# Shaping an antibody Fv against a Type VI secretion protein

The target is a Type VI secretion protein: MGSPVSLKGHMHVCPKVDPGPRPHIGGPVISTQQSFVTVDGIPIATVGDTCICTGVPTNDGIASGSTIANINGKSIARQGDPCDHGGKLTQGVPWLTFE

The starting Fv, numbered sequentially along each chain, is: VH: DVQLQESGPGLVKPSQSLSLTCTVTGYDSKSIYAWNWIRQFPGNKLEWMGYIINFSRTIYNPSLKSRISITRDTSKNQFFLQLNSVTTEDTATYYCAITKLNFLYWGQGTLVTVSA VL: DIVLTQSPTIMSVSPGEKVTLTCSASSSVSTYNMYWYQQKPGSSPKVWIYSTSNLYSGVPARFSGSGSGTSYSLTISSMEAEDAASYFCLQTNSHPYTFGGGTKLELK

Backbone model:
């Protein structure tokens, strides 16, 4: 039903490969647009938040999230939600879910 | 370090309501946690009863859904269990527990006996 | 509901023996969402192993956890007297959260 909410520090995978080849690989959510709604002190991620791709200097972003829940007008990001480079978030808080 | 303590009557009569309080310290009051009730029957079987998140969102075990209510006082370090229409089959040790990210941190438990 | 089955209900083991406790699930459980709790008489359950294979702080290195899908286990490489307790698996993959029936591990 709902998907587990992702937090700052939760991982994404990125399938993109730049010329060379330079795989993006993926990495954690490193920057969140808000810091007030937290789980055990760790900010909840929302659409537009920044994920690092450890294989390249270019960062990824969270592309879409919950259809029903938002913080400051930004949808809550969840495990399985897509990122801008075509990957997805791979971690979330299993007891905190939104559709 | 989080600490939880259950309190309430140890004896409840059949057909009445069981009401328990959990007092919690050592958590970040600005953060989201799951605030759980779990019970352990004679014979040691454990049953997750439900939890409350963000002071109003609740998820209950369907086996209890028509009888259970979990609430939290937004101004206090407490959350509450109410179980209606109890029978002797509700005799158990009741635990409150907080979920911090991944795991349950349990209180000490309180025995509630349902008997005439 | 996901039913977790732990058998046998009671297991008697001699000191120094290897112990394997099993937890079978009625449907697939993510390894992230499988937990083991230890309980001694008169005490509340304590998290012992989280996310299948991670030992909680202070748990002796003789303990390990493994599994995937519907089959999970907790292993003690060499039984010690202090390991005598009841062990419960817990899944948080789906609501309602469910515990196994437990295995009481006794020292022979």
């Amino acid at each position: 039903m709902g998907s587990p909410v992702s937090l700052k520090g939760h991982m994404h995978v990125c399938p993109k490969v730049d010329p060379g080849p330079r795989p993006h690989i993926g990495g954690p959510v490193i920057s969140t647009q808000q810091s007030f709604v937290t789980v055990d002190g760790i900010p909840i991620a929302t659409v537009g938040d920044t994920c690092i791709c450890t294989g390249v200097p270019t960062n990824d972003g969270i592309a879409s999230g919950s259809t029903i829940a938002n913080i400051n007008g930004k949808s809550i990001a969840r495990q399985g939600d897509p990122c801008d480079h075509g990957g997805k978030l791979t971690q979330g808080v299993p007891w905190l879910t939104f559709e | 370090d989080v600490q939880l303590q259950e309190s309430g009557p140890g004896l409840v009569k059949p057909s009445q309501s069981l009401s328990l309080t959990c007092t919690v310290t050592g958590y970040d009051s600005k953060s989201i946690y799951a605030w759980n009730w779990i019970r352990q029957f004679p014979g040691n079987k454990l049953e997750w009863m439900g939890y409350i998140i963000n002071f109003s969102r609740t998820i209950y075990n369907p086996s209890l859904k028509s009888r259970i209510s979990i609430t939290r006082d937004t101004s206090k370090n407490q959350f509450f269990l109410q179980l209606n229409s109890v029978t002797t089959e509700d005799t158990a040790t009741y635990y409150c527990a907080i979920t911090k990210l991944n795991f349950l941190y349990w209180g000490q438990g309180t025995l509630v006996t349902v008997s005439a | 509901d996901i039913v977790l089955t732990q058998s046998p209900t009671i297991m008697s083991v001699s000191p120094g023996e290897k112990v394997t406790l099993t937890c079978s699930a009625s449907s697939s459980v993510s390894t992230y969402n499988m937990y083991w709790y230890q309980q001694k008489p008169g005490s509340s359950p304590k998290v012992w192993i989280y996310s299948t294979s991670n030992l909680y702080s202070g748990v002796p290195a003789r303990f390990s956890g493994s599994g995937s899908g519907t089959s999970y286990s907790l292993t003690i490489s060499s039984m010690e007297a202090e390991d005598a307790a009841s062990y419960f698996c817990l899944q948080t993959n789906s609501h309602p959260y469910t515990f196994g029936g437990g295995t009481k591990l006794e020292l022979k």

Every structure and outcome here is a computational prediction, untested by experiment.

## Around target Pro94 and Trp95

What happens when heavy Ile32 to Val in CDR-H1 is paired with light Asn33 to Arg in CDR-L1? The design ranks worse, and the starting Fv remains the current lead. Heavy Ile32 rests against target Trp95 and Leu96, while light Asn33 grazes target Pro94. The variant cannot be placed reliably, so lost hydrophobic bulk and added charge are only possible explanations.

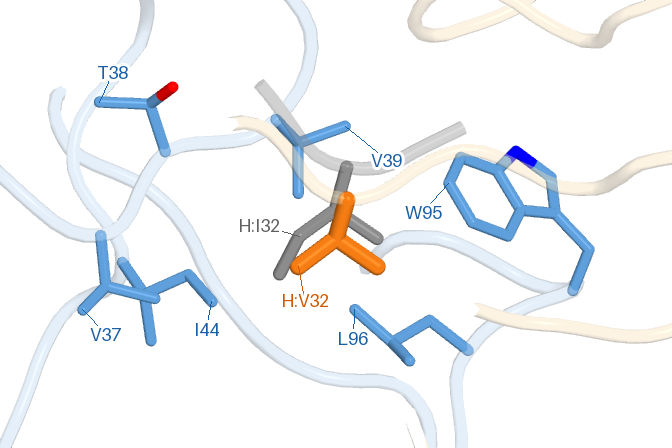
Heavy Ile32 to Val, with the old side chain gray, the new one orange, and target residues including Thr38, Trp95 and Leu96 blue. Here and below, any dashes link polar atoms that lie close in one sampled model; the discussion ignores those that don't recur across predictions.

How does a larger ring fare in CDR-H2, with heavy Tyr51 to Trp? This mutation is predicted to be damaging and is dropped. The tyrosine lies against target Trp95 and hydrogen-bonds to its backbone. An indole may be too bulky here, though there is no dependable structure to confirm it.

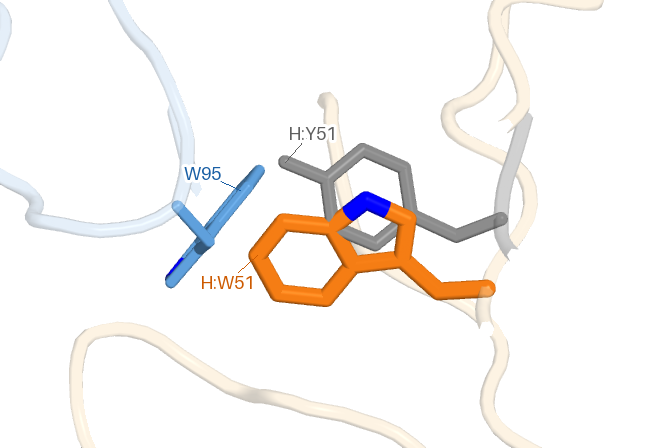
Heavy Tyr51 to Trp beside target Trp95.

And light Asn33 to Tyr, together with light Tyr97 to Trp in CDR-L3? The pair ranks far better and becomes the current lead. Both old residues only brush the target. Now light Tyr33 hydrogen-bonds to target Gln79 and the Gly92 backbone and leans on Pro94, while light Trp97 covers target Pro94 and Trp95. Nearby, light Tyr32 engages target His10 and Gln91, and light Thr92 meets target Pro94. Aromatic faces suit proline rings, which may explain the gain, but neither mutation can be credited alone.

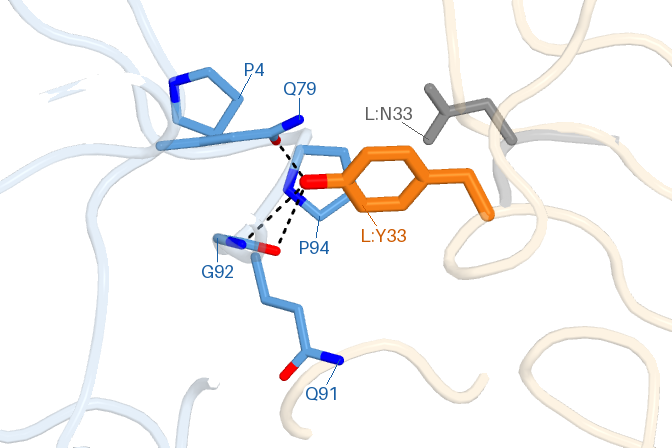
Light Asn33 to Tyr near target Gln79, Gly92 and Pro94.

What follows from heavy Ile53 to Thr in CDR-H2 with light Tyr32 to Phe in CDR-L1? The design is predicted to bind better, and both are kept. Heavy Thr53 retains little of the isoleucine's contact with target Trp95. Light Phe32 stays against target Gln91 but lacks the hydroxyl that bonds to His10. Heavy Tyr51 also loses its hydrogen bond, and light Thr92 its contact. These losses do not explain the improvement.

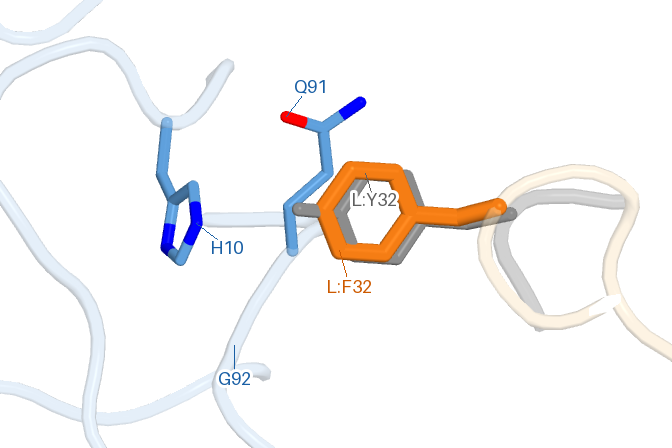
Light Tyr32 to Phe near target His10 and Gln91.

What does removing a methyl group do, as in heavy Thr99 to Ser in CDR-H3? This step is predicted to be advantageous and carries forward. Either residue touches target Trp95, but with serine, light Thr92 regains target Pro94. Perhaps the smaller side chain lets this target loop settle more snugly.

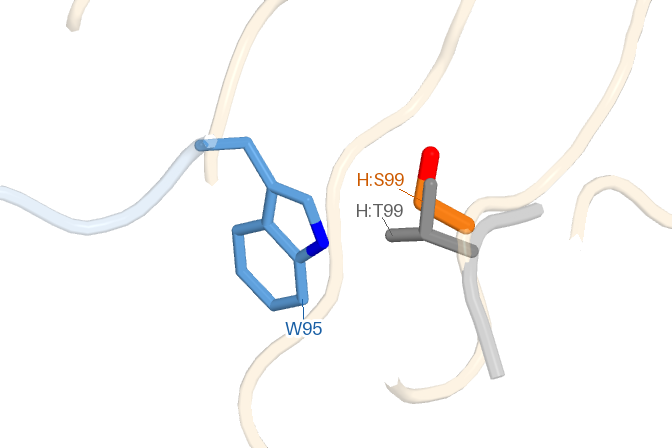
Heavy Thr99 to Ser beside target Trp95.

## The heavy-chain loops

Suppose heavy Asp28 to Ser and heavy Ser31 to Thr in CDR-H1 join heavy Arg57 to Gln in CDR-H2: what then? The design ranks far worse and is discarded. In the current lead, heavy Asp28 has no stable partner, heavy Ser31 hydrogen-bonds to target Thr38 and the Gly41 backbone, and heavy Arg57 bonds to target Thr97. A branched threonine might crowd the serine's site, but the variant's placement is uncertain and the mutations cannot be separated.

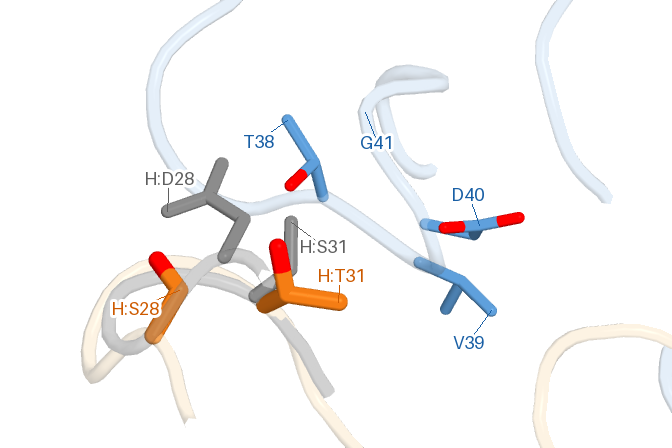
Heavy Ser31 to Thr and Asp28 to Ser, with target Thr38, Asp40 and Gly41.

How about heavy Asn54 to Thr, Phe55 to Leu and Ile59 to Val, all in CDR-H2? Together they rank better and enter the current lead. Heavy positions 54 and 59 make no lasting target contact before or after. Heavy Phe55 presses on target Leu96, whereas the leucine just skims Leu96 and Phe98. The contacts offer no clear reason for the gain.

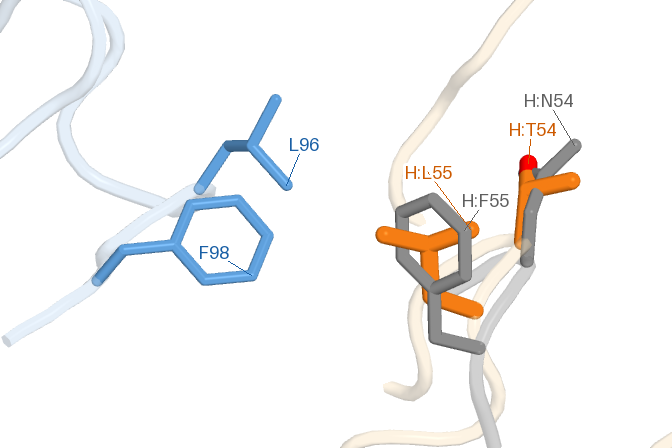
Heavy Phe55 to Leu and Asn54 to Thr, with target Leu96 and Phe98.

What comes of heavy Leu101 to Tyr in CDR-H3? It is predicted to be tolerated, ranking about level, so leucine stays. Leucine contacts target Val39, Asp40 and Ile42, and its backbone bonds to Trp95. Tyrosine keeps target Ile42 and reaches Leu7 and His10, while heavy Asn102 lets go of target Gly92 and Pro94. The gains and losses plausibly cancel.

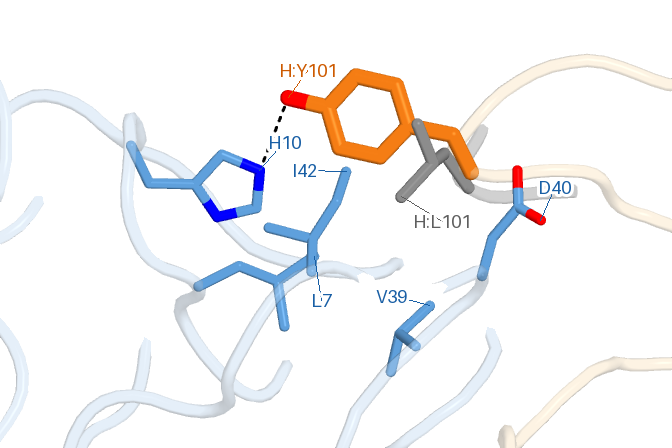
Heavy Leu101 to Tyr among target Leu7, His10, Val39, Asp40 and Ile42.

Back in CDR-H2, how do heavy Leu55 to Pro and heavy Arg57 to Asn fare? The variant is predicted to bind worse and is set aside. Proline only grazes target Leu96, asparagine loses the arginine's bonds to target Thr97, and heavy Asn102 loses its bond to target Gly92. Proline's rigid backbone may distort the loop, although this step does not isolate it.

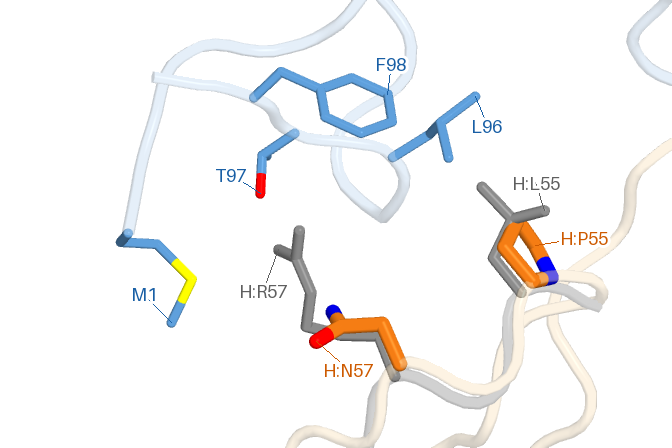
Heavy Arg57 to Asn and Leu55 to Pro near target Leu96, Thr97 and Phe98.

## From target Asp40 across to Thr97

What if heavy Tyr33 to Phe in CDR-H1 accompanies light Phe32 to Ser? The pair is predicted to be strongly damaging, and neither is kept. Heavy Phe33 still touches target Asp40 but has no hydroxyl to bond with it, and light Ser32 scarcely reaches target Gln91. The Fv shifts, separating heavy Ile32 from target Val39 and heavy Asn102 from target Gly92 and Pro94. Either the missing hydroxyl or the missing ring could be responsible.

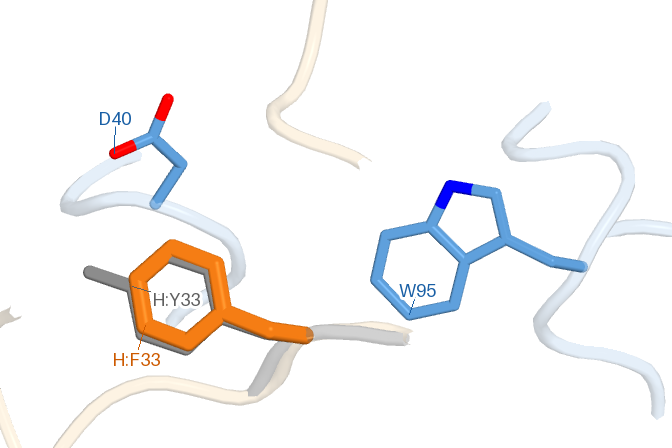
Heavy Tyr33 to Phe with target Asp40 and Trp95.

Where do heavy Tyr33 to Glu, heavy Leu55 to Ile and, in CDR-H3, heavy Lys100 to Ile leave the design? It ranks far worse, so the current lead stands. Target Asp40 loses both the tyrosine's hydrogen bond and the lysine's salt bridge, and heavy Ile32 loses its backbone bond to target Thr38. Contacts at heavy position 55 stay faint. Removing a positive charge and adding a negative one near an aspartate is probably unfavorable.

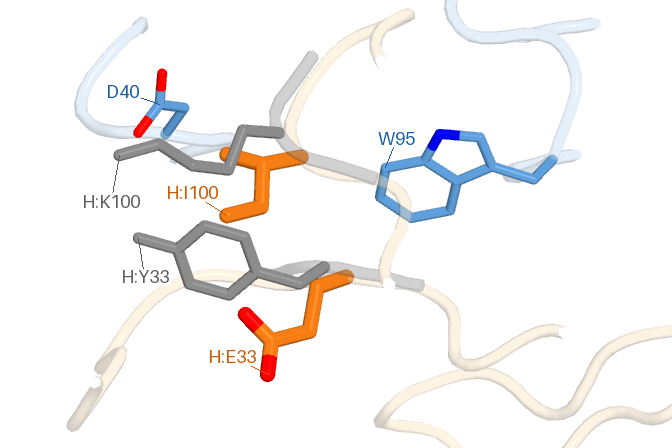
Heavy Tyr33 to Glu and Lys100 to Ile with target Asp40 and Trp95.

What about heavy Ile32 to Val, heavy Ser99 to Thr and light Tyr33 to Glu? This combination is predicted to bind far worse and is dropped. It shortens a side chain touching target Val39, Trp95 and Leu96, reverses a favorable mutation, and removes the ring spanning target Gln79, Gly92 and Pro94. Each could contribute, but no trustworthy arrangement emerges.

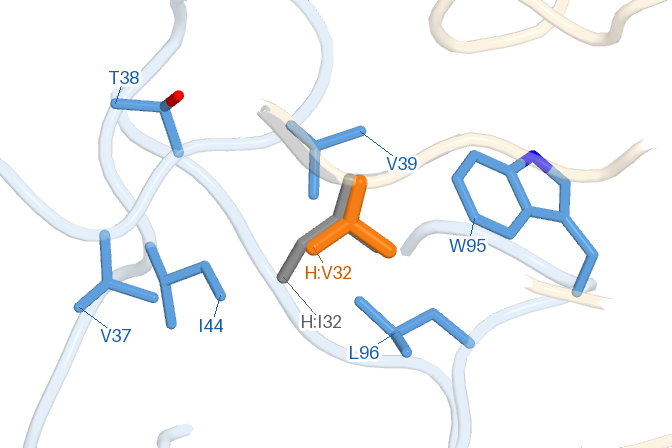
Heavy Ile32 to Val near target Val39, Trp95 and Leu96.

What does heavy Arg57 to Leu do on its own? It ranks about the same, and arginine is retained. The hydrogen bonds to target Thr97 vanish, as does the one from heavy Asn102 to target Gly92. They therefore seem dispensable, and their loss is unlikely to explain the earlier setbacks involving this position.

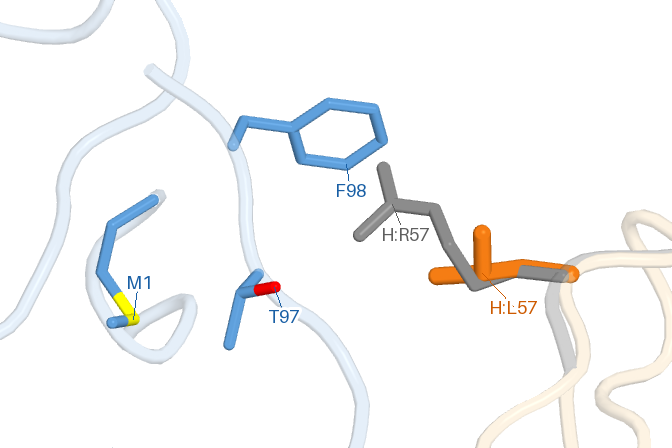
Heavy Arg57 to Leu near target Met1, Thr97 and Phe98.

And heavy Arg57 to Ser combined with heavy Tyr51 to Glu? This step is predicted to be severely damaging and is not adopted. The Fv docks differently, with both new residues bonding to target Thr38 in place of the old contacts with Trp95 and Thr97. Since the arginine appears replaceable, losing the tyrosine ring is the likelier cause, though unproven.

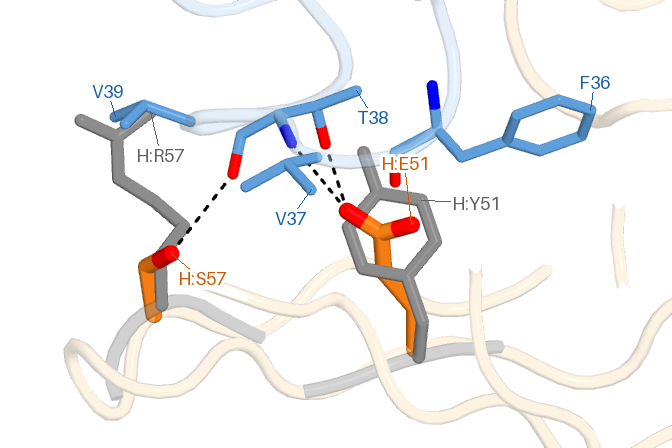
Heavy Tyr51 to Glu and Arg57 to Ser near target Thr38, with the old binder laid onto the new pose.

How does an aliphatic side chain do in CDR-H1, with heavy Tyr33 to Ile? It ranks far worse, and tyrosine stays. The variant has no reliable placement, but isoleucine cannot supply the hydrogen bond to target Asp40. Every replacement tried here lacks the phenolic hydroxyl, which suggests that it matters, perhaps along with the ring.

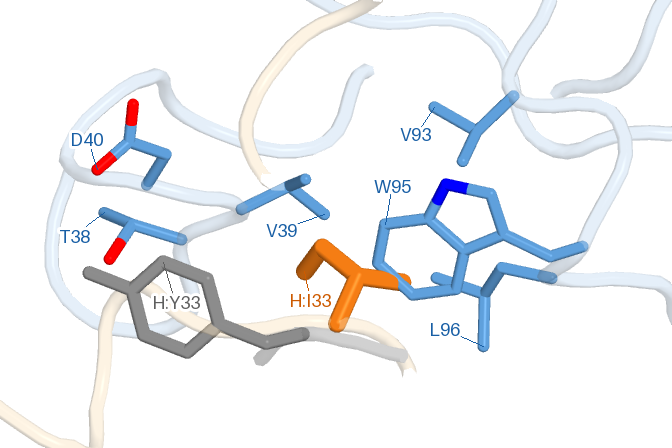
Heavy Tyr33 to Ile near target Asp40 and Trp95, with the variant laid onto the earlier design's pose.

## The whole interface

The best design ranks far better than the start and has a confidently predicted interface. It carries heavy Thr53, Thr54, Leu55, Val59 and Ser99, with light Phe32, Tyr33 and Trp97: VH: DVQLQESGPGLVKPSQSLSLTCTVTGYDSKSIYAWNWIRQFPGNKLEWMGYITTLSRTVYNPSLKSRISITRDTSKNQFFLQLNSVTTEDTATYYCAISKLNFLYWGQGTLVTVSA VL: DIVLTQSPTIMSVSPGEKVTLTCSASSSVSTFYMYWYQQKPGSSPKVWIYSTSNLYSGVPARFSGSGSGTSYSLTISSMEAEDAASYFCLQTNSHPWTFGGGTKLELK

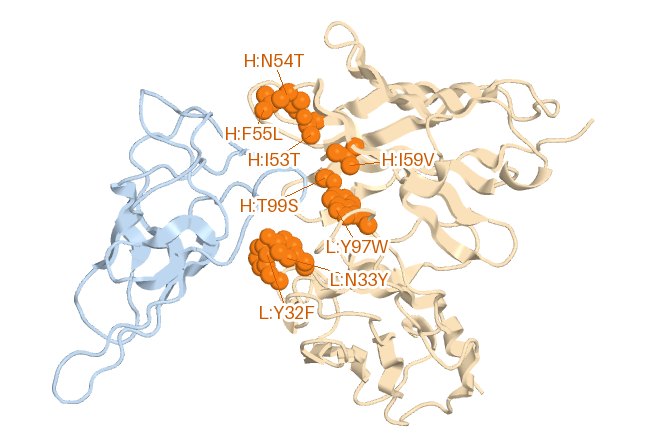
The final complex, with the target pale blue, the binder pale orange and side chains that differ from the start as orange spheres.

So what does this target want? The predictions favor aromatic residues around target Pro94 and Trp95: light Tyr33, light Trp97 and heavy Tyr51, with a small serine at heavy position 99. At target Asp40, they favor a hydrogen-bond donor and a positive charge, supplied by heavy Tyr33 and Lys100. Small, polar heavy Ser31, hydrophobic heavy Ile32 and the ring of light Phe32 also look worth keeping, though that evidence comes from combined mutations.

Heavy position 57 tolerates leucine, and heavy position 101 tolerates tyrosine. The predictions disfavor replacing either heavy Tyr33 or heavy Tyr51 and, less certainly, placing a charge at light position 33 or a proline at heavy position 55.